Edits to a minibinder for a Cytophagales DUF4369 domain-containing protein

The target was a DUF4369 domain-containing protein from Cytophagales.

Target sequence: MRQLSIFFVFILLTSPGFAQSGGMLSATRDRVNFSGLLVPSTGVLFGVAGERGKLLGDAYYDTTFQAGNIRFYGRIGAVDSLGGVPIRLNLLHQEVEVRAGANDVRAAKAPSIRQFVMNNRAGSVSQFVNVREYKGEADKLGGFFEQVVPGKLQLLQRHSITLQRANYNAALNVGTKDEELLKKREWYVARGAEATRFAGTRKALLELMADKQTVIETYLKTRKPDLKKEAGMADVFAYYNSLISTGH

Starting binder sequence: ENVKLKVRILDKDGKLKEKTVTLTKEEYEKFKKLYKKYMGGEDMTWEEYREATAPLEPELKGENFIPPPVD

This is the structural model for those sequences.
């Protein structure tokens, strides 16, 4: 068997930088440049300096870079991914930033990303899927859903940012000079690719799970999951999915 | 003494799976030091990377994985 053929297969199954001499971070930078990633957007800089107030808050799902994997939409001749790389999610621009060096951060815009996953501060993994993989109410959205619970009935979360503008009136000396980036989270649910807004109330939950309503009502009464928290809502969805996977 | 790590793999269909890899304490400490350098943006040679990740490769060959969090 040809050694070149085996070597070529290993290049496709491993980092693209394997065929190049150099360091792993240099190989990551080369893969990032090959992917067509750009310098991150700088729009958050406009609210600084001078007689105006500060811009409060941040634009990130997690401000720290965390190990993750990015799967891109296939392009000409290849399906590319970046595995085990330091990433973070910019919610303001809906970009995934990749650290390619100590002072070198690159970004992938949401239209190029099929899916990504990254470690979170809870010691688990946060999973994100491009909203265009879904239909229905998702047709109007850009960016990503966080997939909180997978399965036949999926629990999804949409993260967005709202800018709260300054409202200071110098003539009346009232209000605040500061602007703030406010993070917003919204529940969605999906069966297959059909995604719809989910109010997150007990009433909406029971309507959604009407085929198992009595069993779910009993579960809510005995286990008392906190539906105001992600973990409590996720617990109920995982339970429901276990019921319909074994129900005949 | 050995360290058991749960590594996560994102397969070709985009599904997340978990595997347990057993490392010696020496292997784990080498991996941990290397990975902290990488996450901090420090360069490393391909030889350093392959040496530190070699104990993981029997379980992870050919698949994207997410390294476990390190201290």
């Amino acid at each position: 068997m040809r050694q070149l053929s085996i070597f070529f297969v290993f290049i496709l199954l491993t980092s693209p930088g394997f065929a190049q001499s150099g360091g792993m971070l240099s190989a990551t930078r080369d893969r990032v440049n090959f992917s067509g990633l750009l310098v991150p957007s700088t729009g958050v800089l406009f609210g600084v300096a001078g007689e105006r107030g500060k811009l409060l808050g941040d634009a990130y799902y997690d401000t720290t870079f965390q190990a993750g994997n990015i799967r891109f939409y296939g392009r000409i001749g290849a399906v590319d991914s970046l595995g085990g790389v330091p990433i973070r999610l910019n919610l303001l621009h809906q970009e995934v930033e990749v650290r390619a060096g100590a002072n070198d951060v690159r970004a992938a815009k949401a239209p190029s990303i099929r899916q990504f996953v990254m470690n979170n501060r809870a010691g688990s993994v946060s999973q994100f899927v491009n909203v265009r993989e879904y239909k229905g109410e998702a047709d109007k959205l850009g960016g990503f859903f966080e997939q909180v619970v997978p399965g036949k009935l999926q629990l999804l979360q949409r993260h967005s940012i709202t800018l709260q503008r300054a409202n200071y009136n110098a003539a009346l000396n009232v209000g605040t000079k500061d602007e703030e980036l406010l993070k917003k989270r919204e529940w969605y649910v999906a069966r297959g690719a059909e995604a719809t807004r989910f109010a997150g109330t007990r009433k909406a939950l029971l309507e959604l799970m009407a085929d198992k309503q009595t069993v779910i009502e009993t579960y809510l009464k005995t286990r008392k999951p906190d539906l105001k928290k992600e973990a409590g809502m996720a617990d109920v969805f995982a339970y429901y999915n276990s019921l319909i996977s074994t129900g005949h | 003494e050995n360290v058991k790590l749960k590594v996560r793999i994102l397969d070709k269909d985009g599904k997340l799976k978990e595997k347990t890899v057993t490392l010696t304490k020496e292997e784990y400490e080498k991996f941990k030091k290397l990975y902290k350098k990488y996450m901090g943006g420090e360069d490393m040679t391909w030889e350093e990377y392959r040496e530190a990740t070699a104990p993981l490769e029997p379980e992870l060959k050919g698949e994207n994985f997410i390294p476990p969090p390190v201290d």

All structures and effects described here were computed, with predictions judged at the binding interface, and none was measured.

The first design combined R8K in the binder's first strand with Y35R in its first helix, and was predicted to bind worse. R8 had rested against target S124 and V125, while Y35 had only grazed target A67. The edited binder could not be placed reliably, so neither edit could be singled out. The starting design remained the parent.

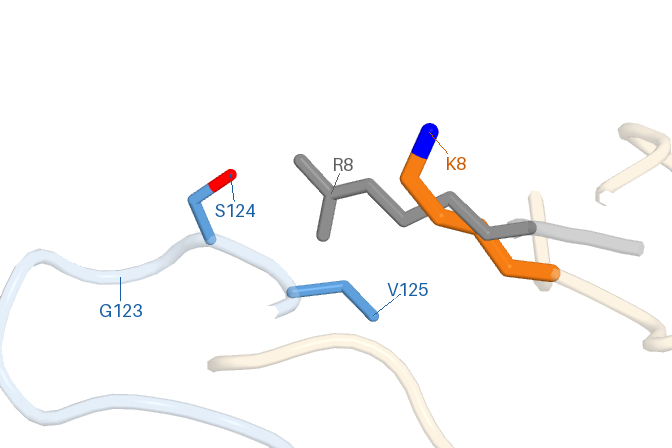
R8K near target G123, S124 and V125, with the old side chain gray, the new one orange and target residues blue. Here and below, any dashes link polar atoms that lie close in one sampled model; some don't hold up in repeat predictions, and the text doesn't count them.

With the loop edit I66F, predicted affinity rose. The isoleucine had packed against target A67 and V117. The larger ring kept both and added G68, N69, M118, N119 and V125, plausibly covering more of the target's strand surface. The binder also shifted, gaining a hydrogen bond from R8 to target N119 and losing some packing on target M24. This design became the parent.

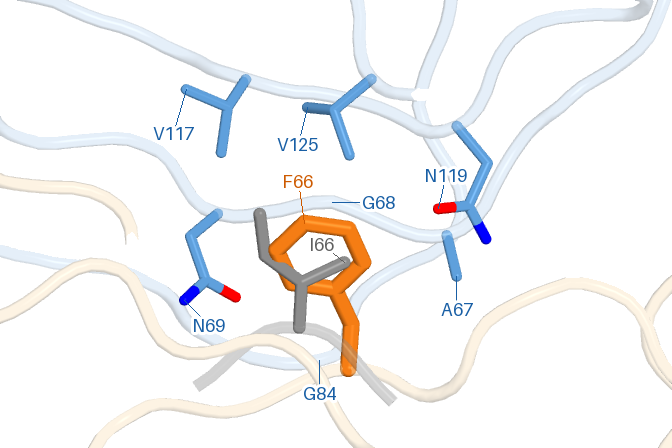
I66F with target A67, G68, N69, V117, N119 and V125.

E29K, in the first helix, was predicted to be harmless but no help. Neither side chain made a lasting contact with the target, which probably explains why reversing the charge mattered so little. It was not kept.

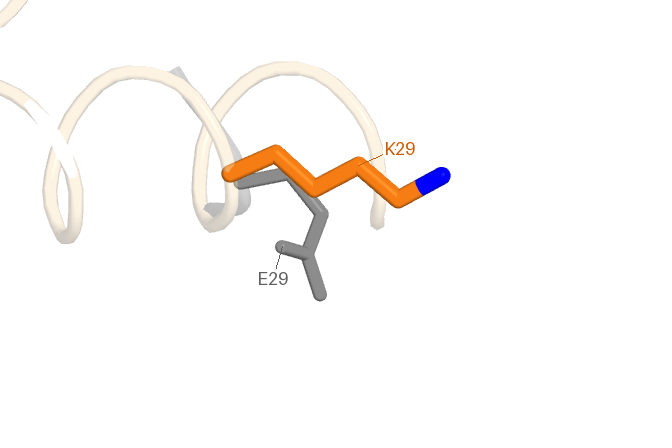
E29K, with the old binder overlaid on the new pose and no target residue near enough to draw.

Y49F, G62L and F66M together weakened predicted binding. Binder position 49 had no stable contact either way, and L62 only brushed target T28, R31 and G83. The flexible M66 retained most of the ring's neighbors but lost target N69. The binder moved, and its R8 lost the bond to target N119. Blame could not be divided among the edits, and all were dropped.

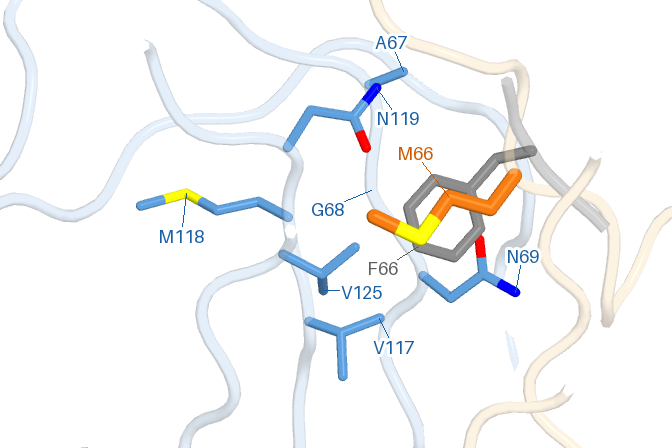
F66M with target A67, G68, N69, V117, M118, N119 and V125, the old binder overlaid on the new pose.

Pairing R8K with W46R, in the second helix, gave a design inferior by the score. Binder R8 had hydrogen-bonded to target N119 and the G123 backbone, whereas lysine kept only the packing on V125. Binder W46 had scarcely reached target L25, and arginine formed a salt bridge with target D30. The pose shifted, and the new charge pair apparently did not offset what was lost. The parent stayed.

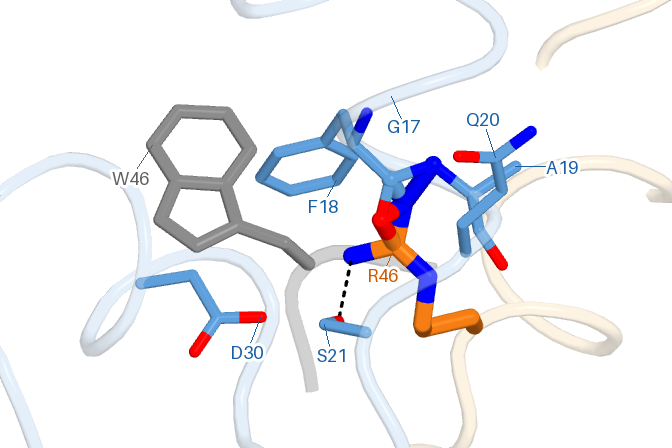
W46R with target G17 to S21 and D30, the old binder overlaid on the new pose.

R8Y left predicted affinity about level. Tyrosine also gave up the bonds to target N119 and G123 while staying against V125. The binder settled differently, bringing its M44 and Y49 onto target M24, which may have compensated. Those two bonds therefore seemed dispensable, though the edit was not retained.

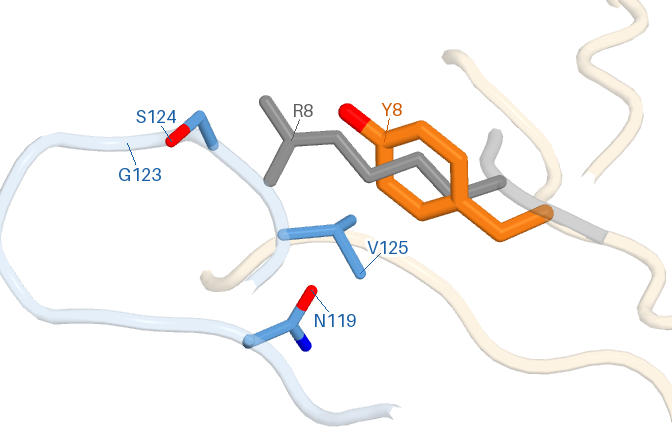
R8Y with target N119, G123, S124 and V125.

The loop edits E57F and F66I were jointly predicted to be helpful. F57, like the glutamate before it, had no persistent target contact. I66 covered less than the ring had, keeping target A67, G68, N69 and V117. However, the pose changed: binder W46 now met target N33 and made a backbone hydrogen bond to D30, and binder L16 reached target V117. This new parent differed from the start only by E57F, which suggested an indirect benefit from that edit, although its own contacts offered no explanation.

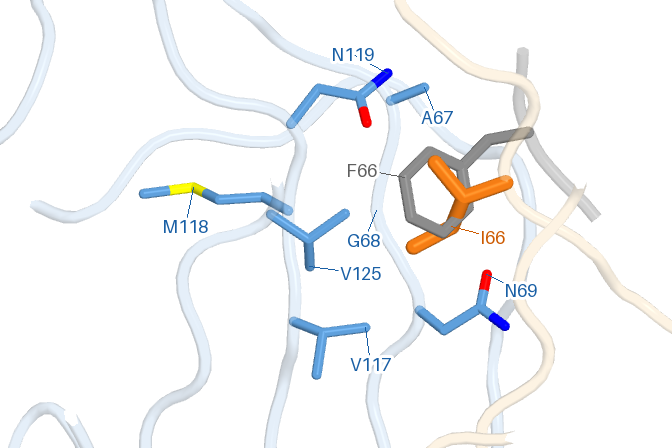
F66I with target A67, G68, N69, V117, M118, N119 and V125.

Predicted affinity fell sharply with G41V, E47Q and E51I. Binder E47, in the second helix, had formed a salt bridge with target R29 and hydrogen bonds with D30 and N33. The neutral glutamine barely reached D30. Binder position 41 remained marginal to the interface, and position 51 lost a faint contact with target R29. Removing two acids near that arginine was a plausible cause, though valine could also have strained the loop. None was kept.

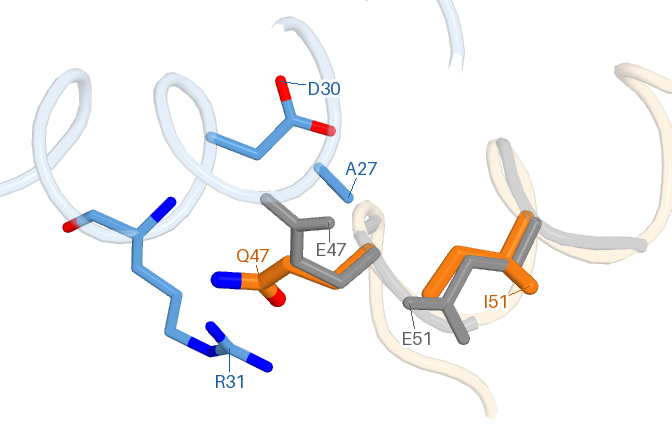
E47Q and E51I with target A27, D30 and R31, the old binder overlaid on the new pose.

I9Q and G40L made no real difference to predicted binding. Before and after, binder position 9 only skimmed target N69, and position 40, in the first helix, only skimmed target R99. Neither new side chain found a firm partner, and the parent was unchanged.

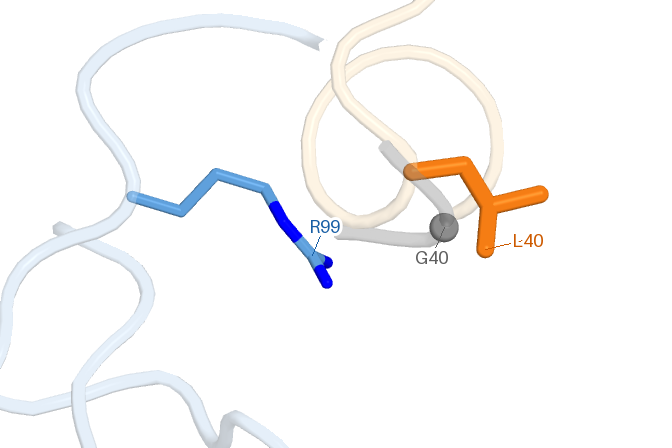
G40L beside target R99.

The design carrying Y49K and P69E was predicted to bind far worse. Binder P69, near the C-terminus, had packed against target N119 and G123, which glutamate barely contacted. K49 lost the tyrosine's light contact with target G84. The binder shifted, and its W46 lost hydrogen bonds to target D30 and G83. A looser tail or a displaced second helix could have been responsible, and both edits were discarded.

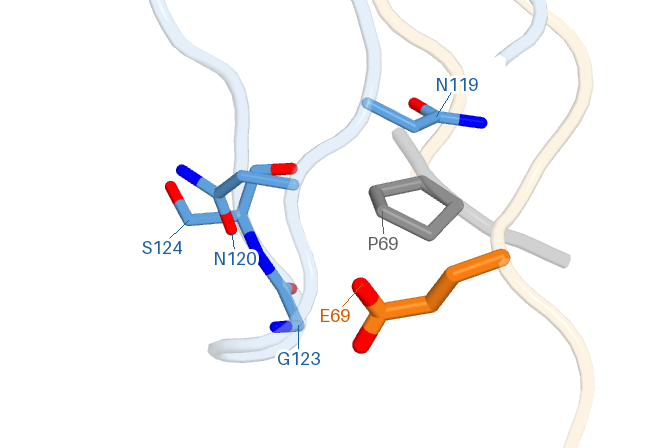
P69E with target N119, N120, G123 and S124.

W46R with E48D strengthened predicted binding. Binder R46 lost the tryptophan's packing on target N33 and L82 but preserved that on F34 and V85, along with the hydrogen bonds to D30 and G83. Arginine's long stem and donor-rich tip can serve both purposes. The shorter D48 hydrogen-bonded to target S26, where glutamate had merely packed, and binder T45 gained a bond to the same serine. W46R had earlier appeared in a losing design, so its partner edit or the pose probably mattered. Both edits were carried forward.

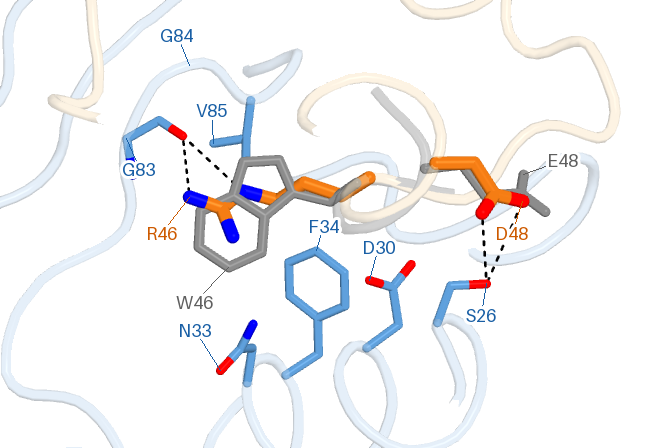
W46R and E48D with target S26, D30, N33, F34, G83, G84 and V85.

Next came R8K, E42N and N64D, which together proved superior by the score. Binder E42 had hardly touched target A102. Asparagine, whose amide both donates and accepts hydrogen bonds, bonded to the side chain and backbone of target R99 and packed against R99 and G101. Binder D64 stayed on target G83 and added a backbone hydrogen bond to N69. K8 lay against target V125, as R8 had in this parent, so it had no hydrogen bonds to forfeit. The N42 contacts were the likeliest source of the gain, though no edit was isolated. All three entered the parent.

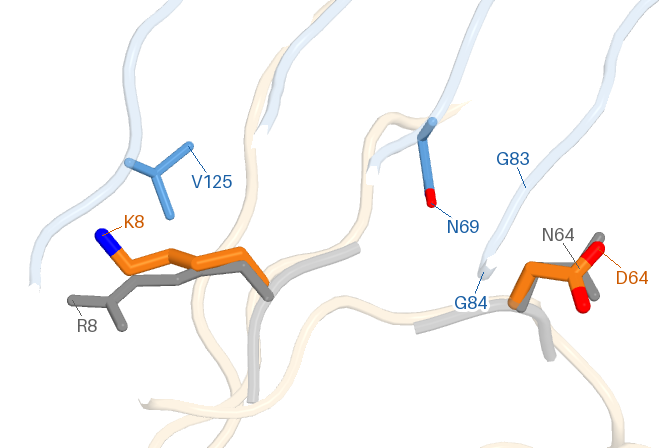
N64D and R8K with target N69, G83, G84 and V125.

E47Q and D64A were predicted to be harmful in combination. Binder Q47 still packed on target S26 and R29 but could not form the salt bridge, and relief from the like charge of target D30 apparently did not make up for the losses. A64 kept its contact with target G83 but lost the bond to N69. Binder N42 also lost both bonds to target R99. The parent was retained.

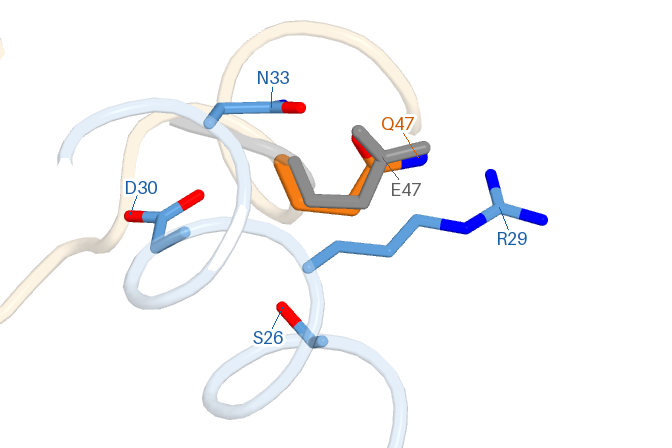
E47Q with target S26, R29, D30 and N33.

L16M, T45I and P69D brought a large drop in predicted affinity. In the binder's second strand, M16 kept target V117 but lost Q127. I45 packed against target S26, A27 and D30, yet had no hydroxyl to replace threonine's bond to S26. D69 left target G123, where proline had rested. Each edit thus removed an interaction, and none was kept.

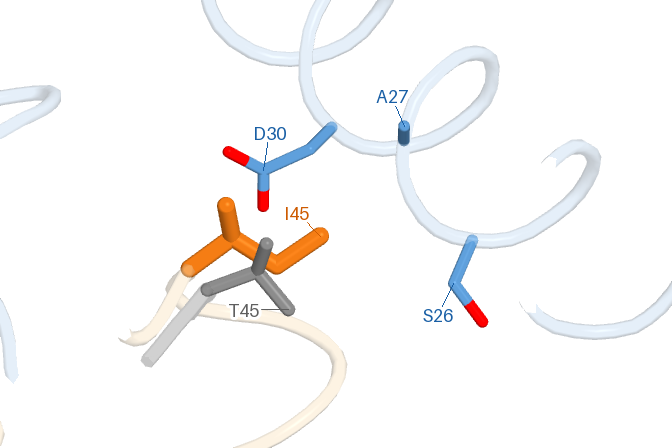
T45I with target S26, A27 and D30.

The single edit G41N was predicted to be neutral. Asparagine, like glycine, only grazed target R99 and A102. Neighboring binder G40 gained a backbone hydrogen bond to target R99 without evident benefit, and the parent stood.

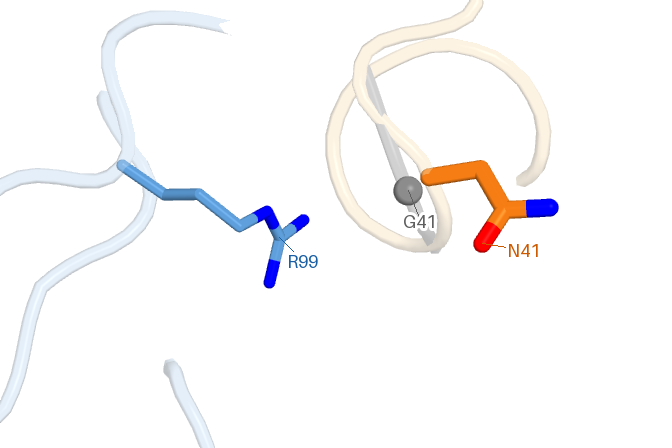
G41N beside target R99.

With T45R and F65L, predicted binding was weaker. Binder R45 lay against target S26 and A27 but lacked threonine's hydrogen bond, while L65 lost a slight contact with target N69. Binder N42 again lost its bonds to target R99, suggesting that the loop holding positions 42 and 45 was easily disturbed. Neither edit was adopted.

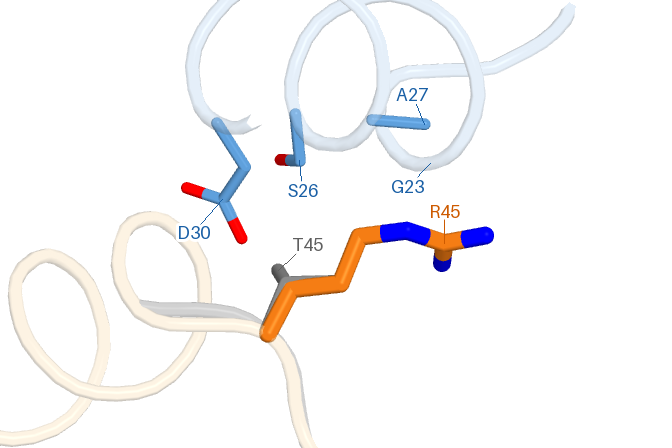
T45R with target G23, S26, A27 and D30.

L16W plus N42D was far inferior by the score. Binder W16 preserved the packing on target V117 and Q127 and added a hydrogen bond to Q127. D42, however, lost every contact with target R99 and G101. Although an acid might seem suited to arginine, aspartate lacks the amide hydrogen that can bond to a backbone carbonyl. That loss was the more likely cause, but the tryptophan was not tested alone. Both were dropped.

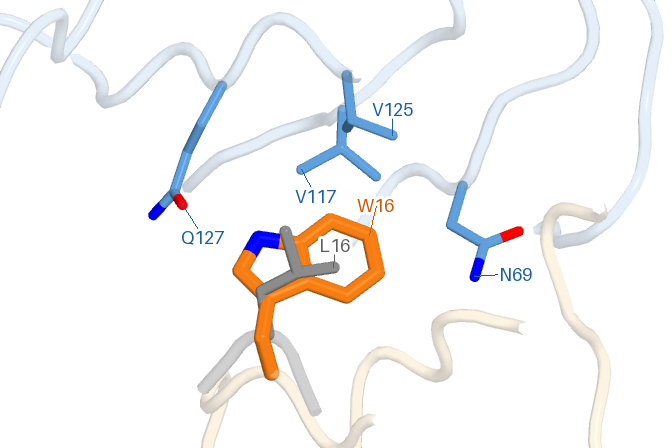
L16W with target N69, V117, V125 and Q127.

Y38H, T45R and R46H lowered predicted affinity greatly. Binder H38 still packed on target P86, and R45 again lacked the bond to target S26. The shorter H46 kept target F34 and V85 but no longer bonded to the G83 backbone. Binder N42 lost its bonds to target R99 as well. These combined losses could account for the fall, and the parent was kept.

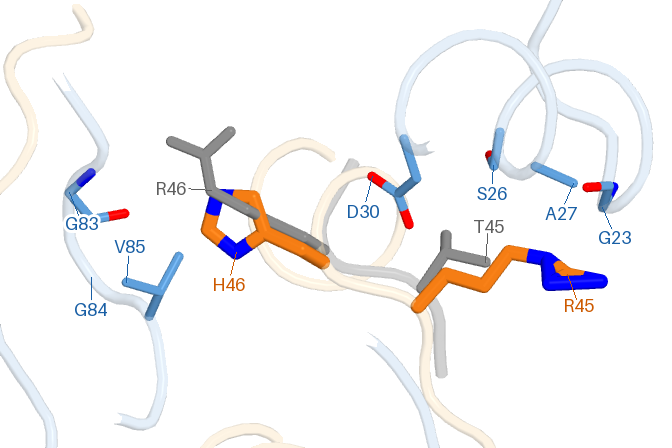
R46H and T45R with target G23, S26, A27, D30, G83, G84 and V85.

The best design overall carried R8K, E42N, W46R, E48D, E57F and N64D, with position 66 restored to isoleucine. It was predicted to bind far better than the start, with a confidently modelled interface.

Final binder sequence: ENVKLKVKILDKDGKLKEKTVTLTKEEYEKFKKLYKKYMGGNDMTREDYREATAPLFPELKGEDFIPPPVD

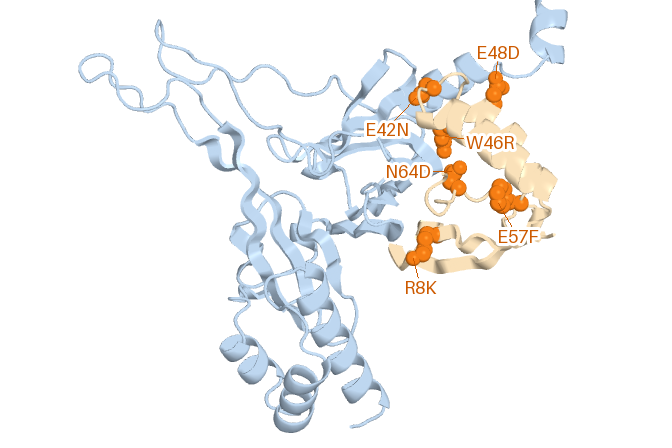
The whole final complex, with the target pale blue, the binder pale orange and side chains that differ from the start as orange spheres.

For this target, the predictions favor a hydrophobic anchor on its strands and well-matched polar groups along its helix. Binder L10, L16 and position 66 cover the patch around target V117, with isoleucine or phenylalanine serving at 66, while binder Y38 and M39 rest on target P86. Of these, L10 and M39 were never varied. The preferred polar set is an amide at binder 42 for target R99, a small hydroxyl at 45 and a short acid at 48 for target S26, and glutamate at 47 for target R29. Binder 46 suits a long side chain that can lie on target F34 and V85 while bonding to the G83 backbone. Binder F57 and D64 are worth retaining, though their contributions are less well explained.

The predictions argue against neutralizing binder E47, putting bulky residues in place of T45, making N42 acidic or exchanging P69 for an acid. Most of this evidence comes from combined edits, so it is firmer about the pattern than about any one residue. The substitutions tried at binder 9, 29 and 40, and asparagine at 41, offered no predicted gain.